Engineer: The target is a tail fiber assembly protein from Enterobacterales, possibly just one domain of it. Where does our antibody Fv sit?

Analyst: On a largely helical surface mixing charged and hydrophobic side chains, with some loop residues alongside. All structures and binding effects here are computed, not measured.

Engineer: The target sequence is: MELLAPTAEELTASAEANKSRLRLEADSEIDWRQDAVDLGIATEDEKAQLDEWKKYRVLVNRVDTSNPDWPDKPASQ

The starting Fv, numbered sequentially along each chain, is: VH: QVHLQQSGAELLRPGTSVKMSCKASGYTFTSNYMGWTKQRPGHGLEWIGDIYPKRGGTNYNEKFKGKATLTADKSSSTAYMQFSSLTSEDSAIYYCAREADDEDMVGAFDYWGQGTSVTVSS VL: DIILTQDELSNPVTSGESVSISCRSSKSLASSFGVYSINWFLQRPGQSPQLLIYLAQFRASGVSDRFSGSGSGTDFTLEISRVKAEDVGVYYCQQHSPSSITFGGGTKLEIK

Modelled complex:
């Protein structure tokens, strides 16, 4: 019995779901750091990480879900 | 449509102060940092500082600390910059510029005012 | 502070040709993604600056695909293909790091 390979439509749908998940994670990492910056209490590491997460989100937003190339997440401090 | 309308030209004496304005329209004023730049003939552009109108937090270029004061009035959607102790070196065109909050354009000044010309004469 | 240096163009450019404008940073601009906070602006005579390129390589909305940006580390380039009369002006690079914002001295583009 042979298992069926996923269709192009199934792969695209899976990539779209992954893209949404990564965006939500990026938004979460950005939101609290942005709040800290806006309040003037962000550390230098929080400012640097905010910059990295914003750039990561730009790359995630530009992933072509029909031929995905996922960016690596920002490194943990 | 995003528009930044700056106050008119100023002719001032040395040792006085000036306060110029930048009225924003076409977007939520409190959602974006507003930056300020100085342009002297032959000297290009210098960043002075920025303000986050929602919280009033400011960041200044060290060269302009104590010289520039940035404020914002949320009710009128207007940012202000005040320069003190004017000298001839303060003669320049001053621009306000919005920092984009579009997740695809992080950190870019996407809309600029028309500039305010300041002339300090002896 | 991060100092951005822009070279002068040696001659006016012929309409329809391509031109490269350089921007060199006094420090390597770090990025774990190969994405750099270098922006490019055009200031046409008598006008405010206009954003052309952000994050070193992405065109702002409404900007012609004749403009492209590239570079890494300390060396960044704005390329303008098929130069037109409307491209005349001064081109500025600008860096936006978490700690500072600085502009290059500008590069004047003239057409003969």
């Amino acid at each position: 019995m042979e298992l069926l390979a996923p269709t192009a439509e199934e792969l695209t749908a899976s990539a779209e779901a992954n893209k949404s998940r990564l965006r939500l994670e990026a938004d979460s990492e950005i939101d609290w750091r942005q709040d800290a910056v806006d309040l003037g209490i962000a550390t230098e590491d929080e400012k640097a990480q905010l910059d990295e997460w914003k750039k990561y989100r730009v790359l995630v937003n530009r992933v072509d879900t029909s031929n995905p190339d996922w960016p690596d997440k920002p490194a943990s401090q | 449509q995003v528009h930044l309308q700056q106050s008119g030209a100023e002719l001032l004496r040395p040792g006085t102060s000036v306060k110029m304005s930048c009225k924003a329209s076409g977007y939520t004023f409190t959602s974006n940092y507003m930056g300020w730049t100085k342009q002297r003939p032959g000297h290009g552009l210098e960043w002075i500082g920025d303000i986050y109108p929602k919280r009033g937090g400011t960041n200044y270029n060290e060269k302009f600390k104590g010289k520039a004061t940035l404020t914002a009035d949320k009710s009128s959607s207007t940012a202000y910059m005040q320069f003190s102790s004017l000298t001839s070196e303060d003669s320049a065109i001053y621009y306000c510029a919005r920092e984009a909050d579009d997740e695809d354009m992080v950190g870019a000044f996407d809309y600029w005012g028309q500039g305010t010309s300041v002339t300090v004469s002896s | 502070d991060i100092i951005l240096t822009q070279d002068e163009l040696s001659n006016p450019v012929t309409s329809g040709e391509s031109v490269s404008i350089s921007c060199r940073s006094s420090k390597s601009l770090a990025s774990s993604f190969g994405v750099y906070s270098i922006n490019w602006f055009l200031q046409r005579p008598g006008q405010s600056p206009q954003l052309l390129i952000y994050l070193a390589q992405f065109r702002a909305s409404g900007v012609s695909d004749r403009f492209s940006g590239s570079g890494s580390g300390t060396d960044f380039t704005l390329e303008i293909s098929r130069v037109k009369a409307e491209d005349v002006g001064v081109y500025y690079c600008q860096q936006h790091s978490p700690s500072s914002i600085t502009f290059g001295g500008g590069t004047k583009l003239e057409i003969k």

Does serine in place of heavy-chain Asp104 weaken the predicted interaction?

Analyst: Yes, greatly. Asp104, in CDR-H3, hydrogen-bonds to target Asn61. Serine is shorter and uncharged, so it may be a poor substitute, but the variant has no reliable pose to confirm that.

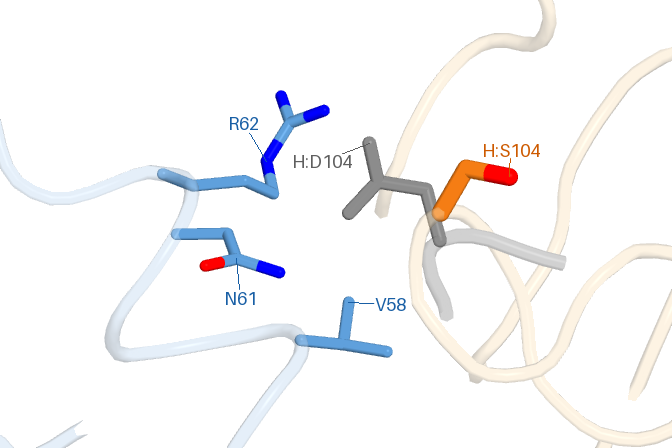
Serine in place of heavy-chain Asp104 near target Val58, Asn61 and Arg62, with the old side chain gray, the new one orange and target residues blue. Dashes in these pictures mark polar contacts in a single prediction; the text counts only contacts that most of the models share.

Engineer: Does proline in place of light-chain Ser31 improve binding, or is it a liability?

Analyst: It's a predicted liability. Ser31 only grazes target Glu52, and the variant cannot be placed confidently. Proline restricts the backbone and removes its amide hydrogen, which might distort CDR-L1.

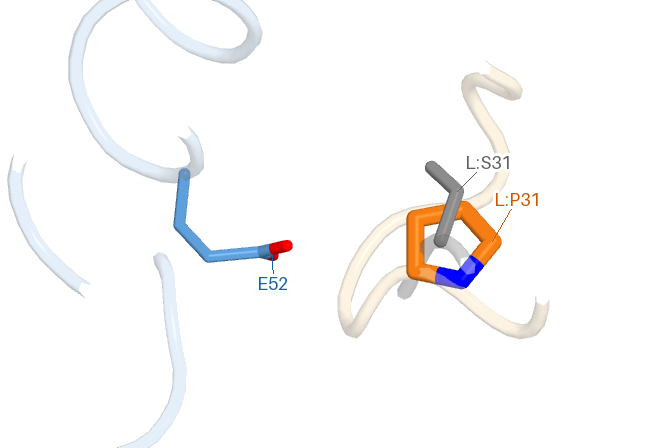
Proline in place of light-chain Ser31, beside target Glu52.

Engineer: How does predicted affinity change with methionine in place of heavy-chain Arg55 and glutamine in place of light-chain Pro98?

Analyst: It falls steeply. Arg55 in CDR-H2 rests against target Asp38 and Leu39, and Pro98 in CDR-L3 against target Lys47 and Asp51. No dependable pose emerges, and neither mutation can be blamed individually.

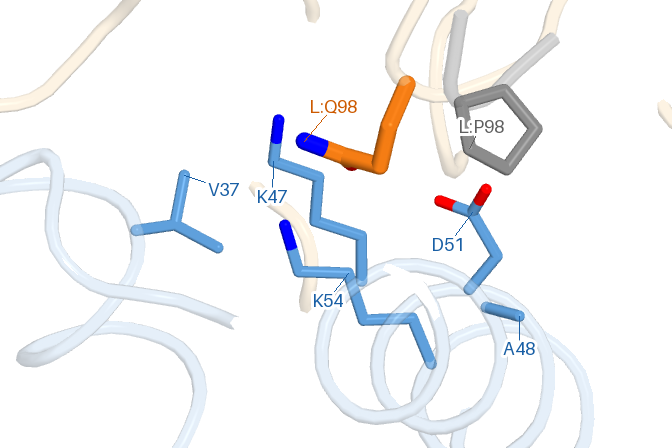
Glutamine in place of light-chain Pro98, near target Lys47, Ala48, Asp51 and Lys54.

Engineer: Should I prioritize lysine in place of light-chain Ser32?

Analyst: There's no particular reason to; predicted binding is about unchanged. Serine hydrogen-bonds to target Glu52, whereas lysine reaches the backbone of target Lys73 and leans on Pro74. One hydrogen bond seems to compensate for the other, and the starting design remains the current lead.

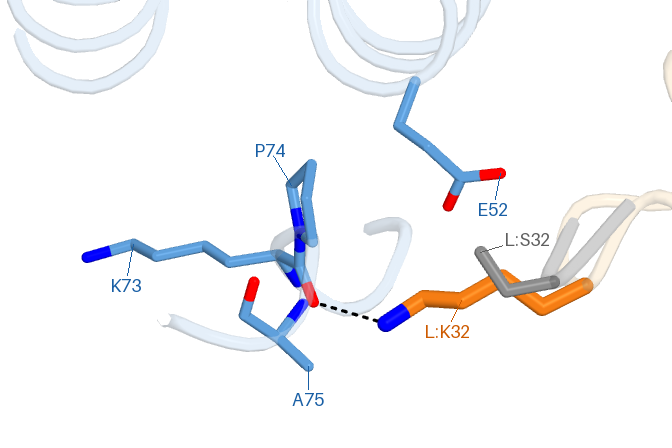
Lysine in place of light-chain Ser32, with target Glu52, Lys73, Pro74 and Ala75.

Engineer: Would asparagine in place of heavy-chain Glu103 be a step backward?

Analyst: Yes, modelled binding worsens sharply. This CDR-H3 glutamate forms salt bridges with target Arg23 and Arg57 and a hydrogen bond with Asn61, despite lying near the like-charged Asp27. The variant's pose is uncertain, but a shorter, neutral amide cannot make those salt bridges, which probably explains the loss.

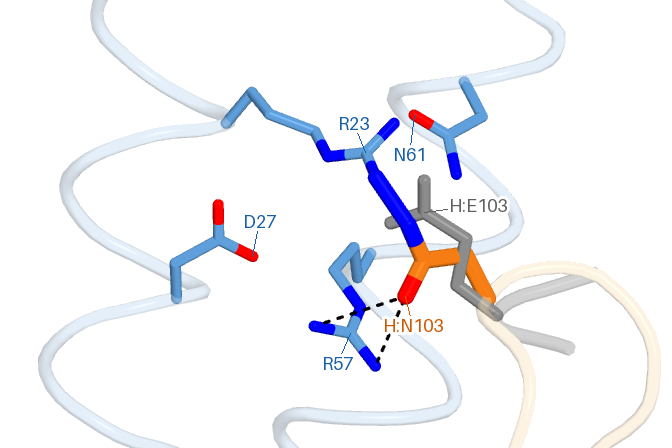
Asparagine in place of heavy-chain Glu103, among target Arg23, Asp27, Arg57 and Asn61.

Engineer: With isoleucine in place of light-chain Phe33, is the binder expected to be stronger or weaker than the current lead?

Analyst: Much stronger, by prediction, so this becomes the current lead. Phenylalanine touches target Glu52, Tyr56, Leu59, Lys73 and Pro74. Isoleucine trades Glu52 and Leu59 for Lys55 and Asp72, and its compact, branched shape may fit better between helix and loop.

Heavy-chain contacts shift too: Asp101 gains a salt bridge to target Lys54, while Glu103 loses its bridge to Arg57 and Asp104 its hydrogen bond to Asn61. The benefit may therefore not be purely local, and that Asp104 bond is apparently dispensable here.

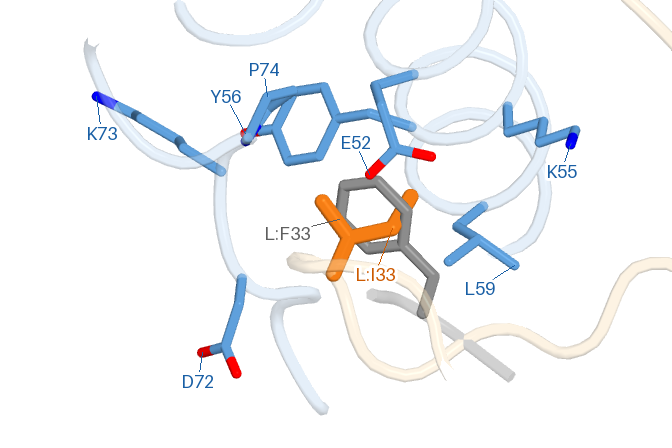
Isoleucine in place of light-chain Phe33, with target Glu52, Lys55, Tyr56, Leu59 and Asp72 through Pro74.

Engineer: Does leucine in place of light-chain Val35 weaken the modelled interaction?

Analyst: No, it tightens, and leucine is carried forward. Valine contacts target Lys55 and Leu59. The longer leucine also reaches Val58, and its backbone hydrogen-bonds to Lys55, suggesting fuller coverage of this hydrophobic patch. Heavy-chain Glu103 regains its bridge to target Arg57, although Asp101 loses its own to Lys54.

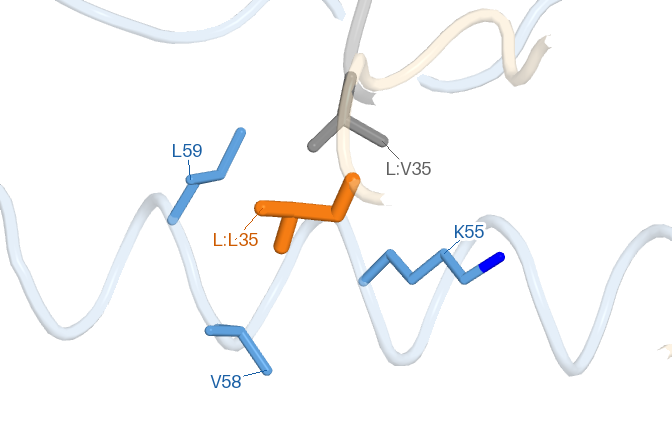
Leucine in place of light-chain Val35, against target Lys55, Val58 and Leu59.

Engineer: Do methionine in place of heavy-chain Gly57 and aspartate in place of light-chain Ser31 together help or hurt?

Analyst: The pair is predicted to hurt. Gly57 in CDR-H2 has no steady contact, while methionine meets target Leu39 and Gly40. Ser31, which hydrogen-bonds to target Glu52 in the current lead, gives way to an acid that pairs with Lys55 but sits near the negative Asp51 and Glu52. Heavy-chain Glu103 also loses its bridge to target Arg57. This variant alone cannot apportion the blame.

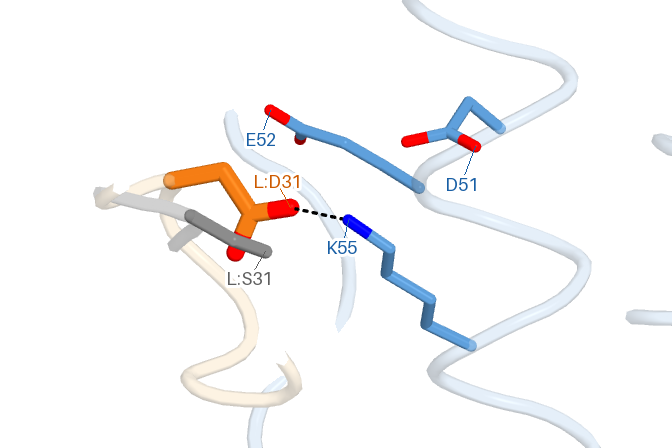
Aspartate in place of light-chain Ser31, near target Asp51, Glu52 and Lys55.

Engineer: Describe the change in predicted affinity from methionine in place of heavy-chain Gly57 alone.

Analyst: Predicted affinity falls. Where glycine has no lasting contact, methionine merely brushes target Val37, Asp38 and Gly40. Losing glycine's flexibility might cost something in this background, but the contacts don't explain the drop.

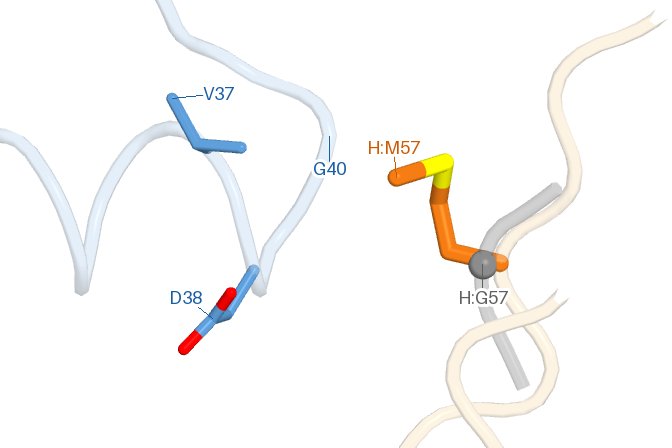
Methionine in place of heavy-chain Gly57, near target Val37, Asp38 and Gly40.

Engineer: Should I prioritize tyrosine in place of light-chain Ser37 combined with aspartate in place of light-chain Leu55?

Analyst: No, deprioritize it; predicted binding falls. Ser37 hydrogen-bonds to target Lys55, while tyrosine lies against that lysine and bonds to Glu52 instead. Leu55 in CDR-L2 covers target Lys55 and Val58, while aspartate offers only a salt bridge to the lysine. Heavy-chain contacts around target Asp38 also rearrange. The new polar pairings may not repay what is lost, though the mutations' effects can't be separated.

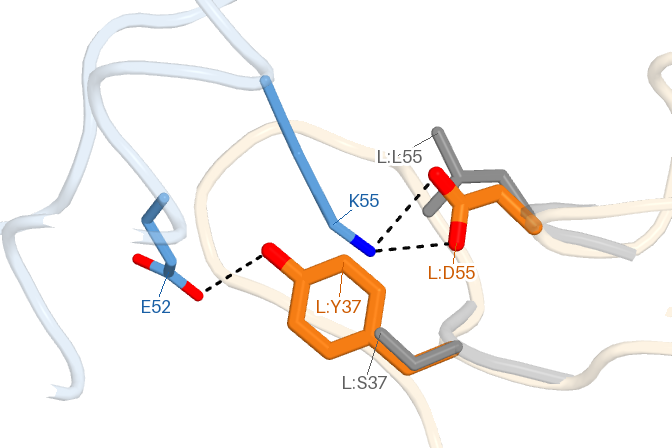
Tyrosine in place of light-chain Ser37 and aspartate in place of light-chain Leu55 near target Glu52 and Lys55, with the old binder overlaid on the new pose.

Engineer: Would aspartate in place of light-chain Ser31, by itself, be a step backward?

Analyst: No, the prediction is more like standing still, so serine stays. Aspartate gains the salt bridge to target Lys55, but gives up serine's hydrogen bond to Glu52 and faces like charges on Asp51 and Glu52. These effects plausibly cancel, which points to methionine as the main cost in the earlier pairing.

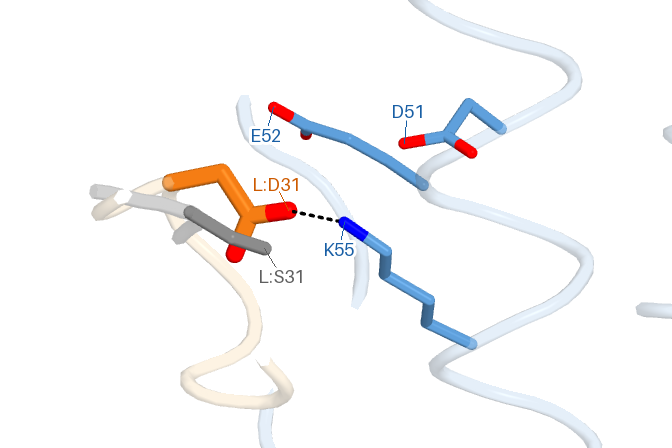
Aspartate alone in place of light-chain Ser31, with target Asp51, Glu52 and Lys55.

Engineer: Which describes leucine in place of heavy-chain Asn32 plus methionine in place of heavy-chain Gly57: a stronger binder than the current lead, or a weaker one?

Analyst: A stronger one, as modelled, and both mutations are kept. Methionine now rests on target Gly40. Heavy-chain Asp104 contacts target Val58 and recovers its hydrogen bond to Asn61, while losing a salt bridge to Arg62. Neither residue at position 32, in CDR-H1, steadily touches the target. Since methionine alone does worse, leucine seems to matter indirectly, perhaps by settling neighboring loops, but it is untested without methionine.

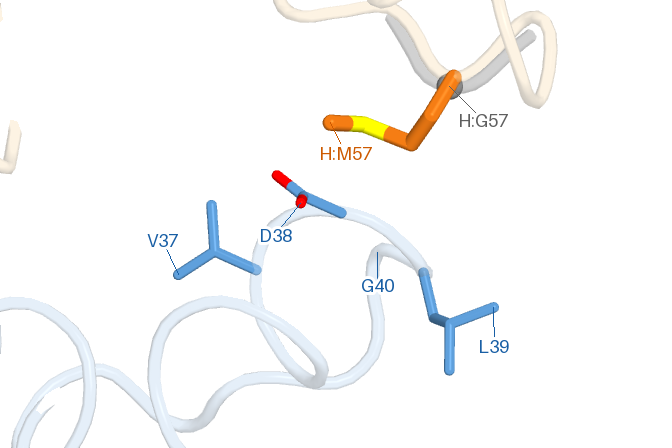
Methionine in place of heavy-chain Gly57, beside target Val37, Asp38, Leu39 and Gly40.

Engineer: Does methionine in place of light-chain Ser37 weaken the computed interaction?

Analyst: Yes, it does. Serine's hydrogen bond to target Lys55 gives way to packing against Asp51 and Lys55, and light-chain Leu55 and Pro98 each lose a contact with those residues. As in the tyrosine variant, a bulky side chain may suit this charged spot less than a small hydroxyl.

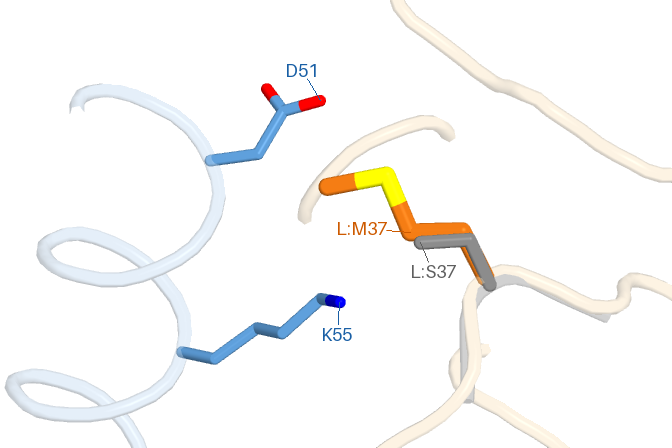
Methionine in place of light-chain Ser37, against target Asp51 and Lys55.

Engineer: Is methionine in place of light-chain Ser32 an improvement or a liability?

Analyst: A liability, according to the prediction. Serine bonds to target Glu52 through both backbone and side chain. Methionine keeps only the backbone bond and lies against Glu52 and Ala75. Unlike lysine earlier, its side chain supplies no replacement hydrogen bond, which may be the difference.

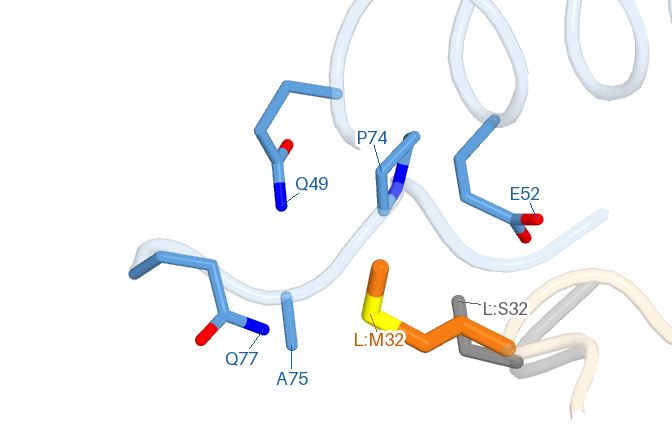
Methionine in place of light-chain Ser32, near target Gln49, Glu52, Pro74 and Ala75.

Engineer: What happens to predicted affinity with tryptophan in place of heavy-chain Glu103?

Analyst: It drops sharply. The ring spreads over target Arg23, Arg57, Val58 and Asn61, but both salt bridges vanish, as do the hydrogen bonds from heavy-chain Glu103 and Asp104 to Asn61. Together with asparagine, this suggests that the negative charge matters more than bulk.

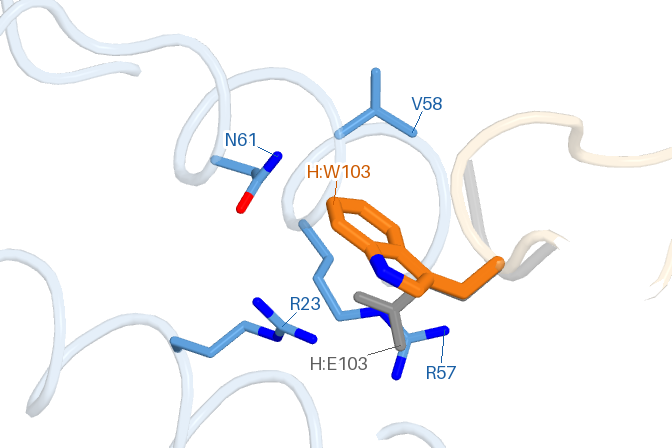
Tryptophan in place of heavy-chain Glu103, with target Arg23, Arg57, Val58 and Asn61.

Engineer: Should I prioritize serine in place of light-chain Leu35?

Analyst: No; predicted binding falls a long way. Leucine covers target Lys55, Val58 and Leu59. The variant has no trustworthy pose, but small, polar serine would likely leave that patch bare, consistent with leucine outperforming valine.

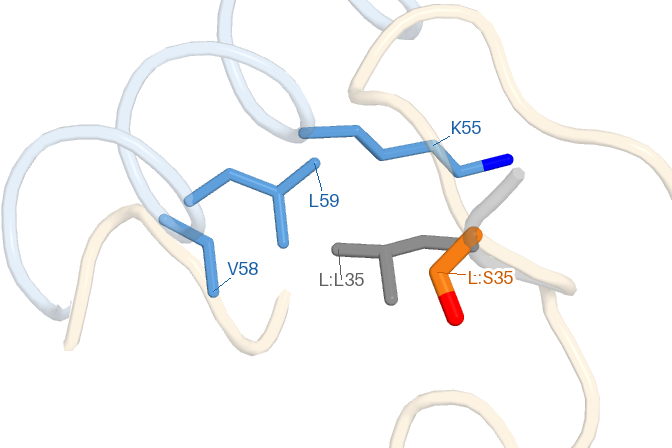
Serine in place of light-chain Leu35, overlaid on the earlier design's pose with target Lys55, Val58 and Leu59.

Engineer: Which design is best overall?

Analyst: The one with light-chain Ile33 and Leu35 and heavy-chain Leu32 and Met57. It has a confidently modelled interface and is predicted to bind far better than the start.

Its sequence is: VH: QVHLQQSGAELLRPGTSVKMSCKASGYTFTSLYMGWTKQRPGHGLEWIGDIYPKRGMTNYNEKFKGKATLTADKSSSTAYMQFSSLTSEDSAIYYCAREADDEDMVGAFDYWGQGTSVTVSS VL: DIILTQDELSNPVTSGESVSISCRSSKSLASSIGLYSINWFLQRPGQSPQLLIYLAQFRASGVSDRFSGSGSGTDFTLEISRVKAEDVGVYYCQQHSPSSITFGGGTKLEIK

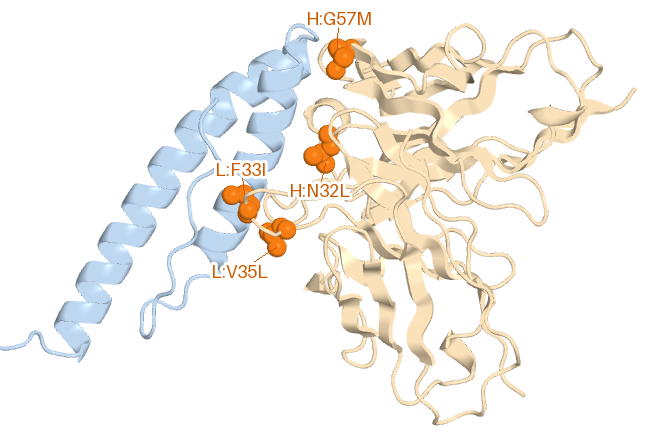
The final complex, with the target pale blue, the binder pale orange and side chains that differ from the start as orange spheres.

Engineer: What does this target want from a binder?

Analyst: The predictions favor an acidic CDR-H3, with heavy-chain Glu103 between target Arg23 and Arg57 and Asp104 beside Asn61. They also favor aliphatic CDR-L1 side chains: light-chain Ile33 against target Tyr56 and Pro74, and Leu35 over Val58 and Leu59. Around these, light-chain Ser31, Ser32 and Ser37 hydrogen-bond to target Glu52 and Lys55, though aspartate at 31 and lysine at 32 appear tolerated. Heavy-chain Met57 is favored only alongside Leu32.

They argue against neutralizing either CDR-H3 acid, and, in the light chain, against proline at 31, methionine at 32, serine at 35 and bulk at 37. Replacing heavy-chain Arg55 and light-chain Pro98 together is also disfavored. Extra contact alone is a poor guide here, especially when it displaces a salt bridge or hydrogen bond.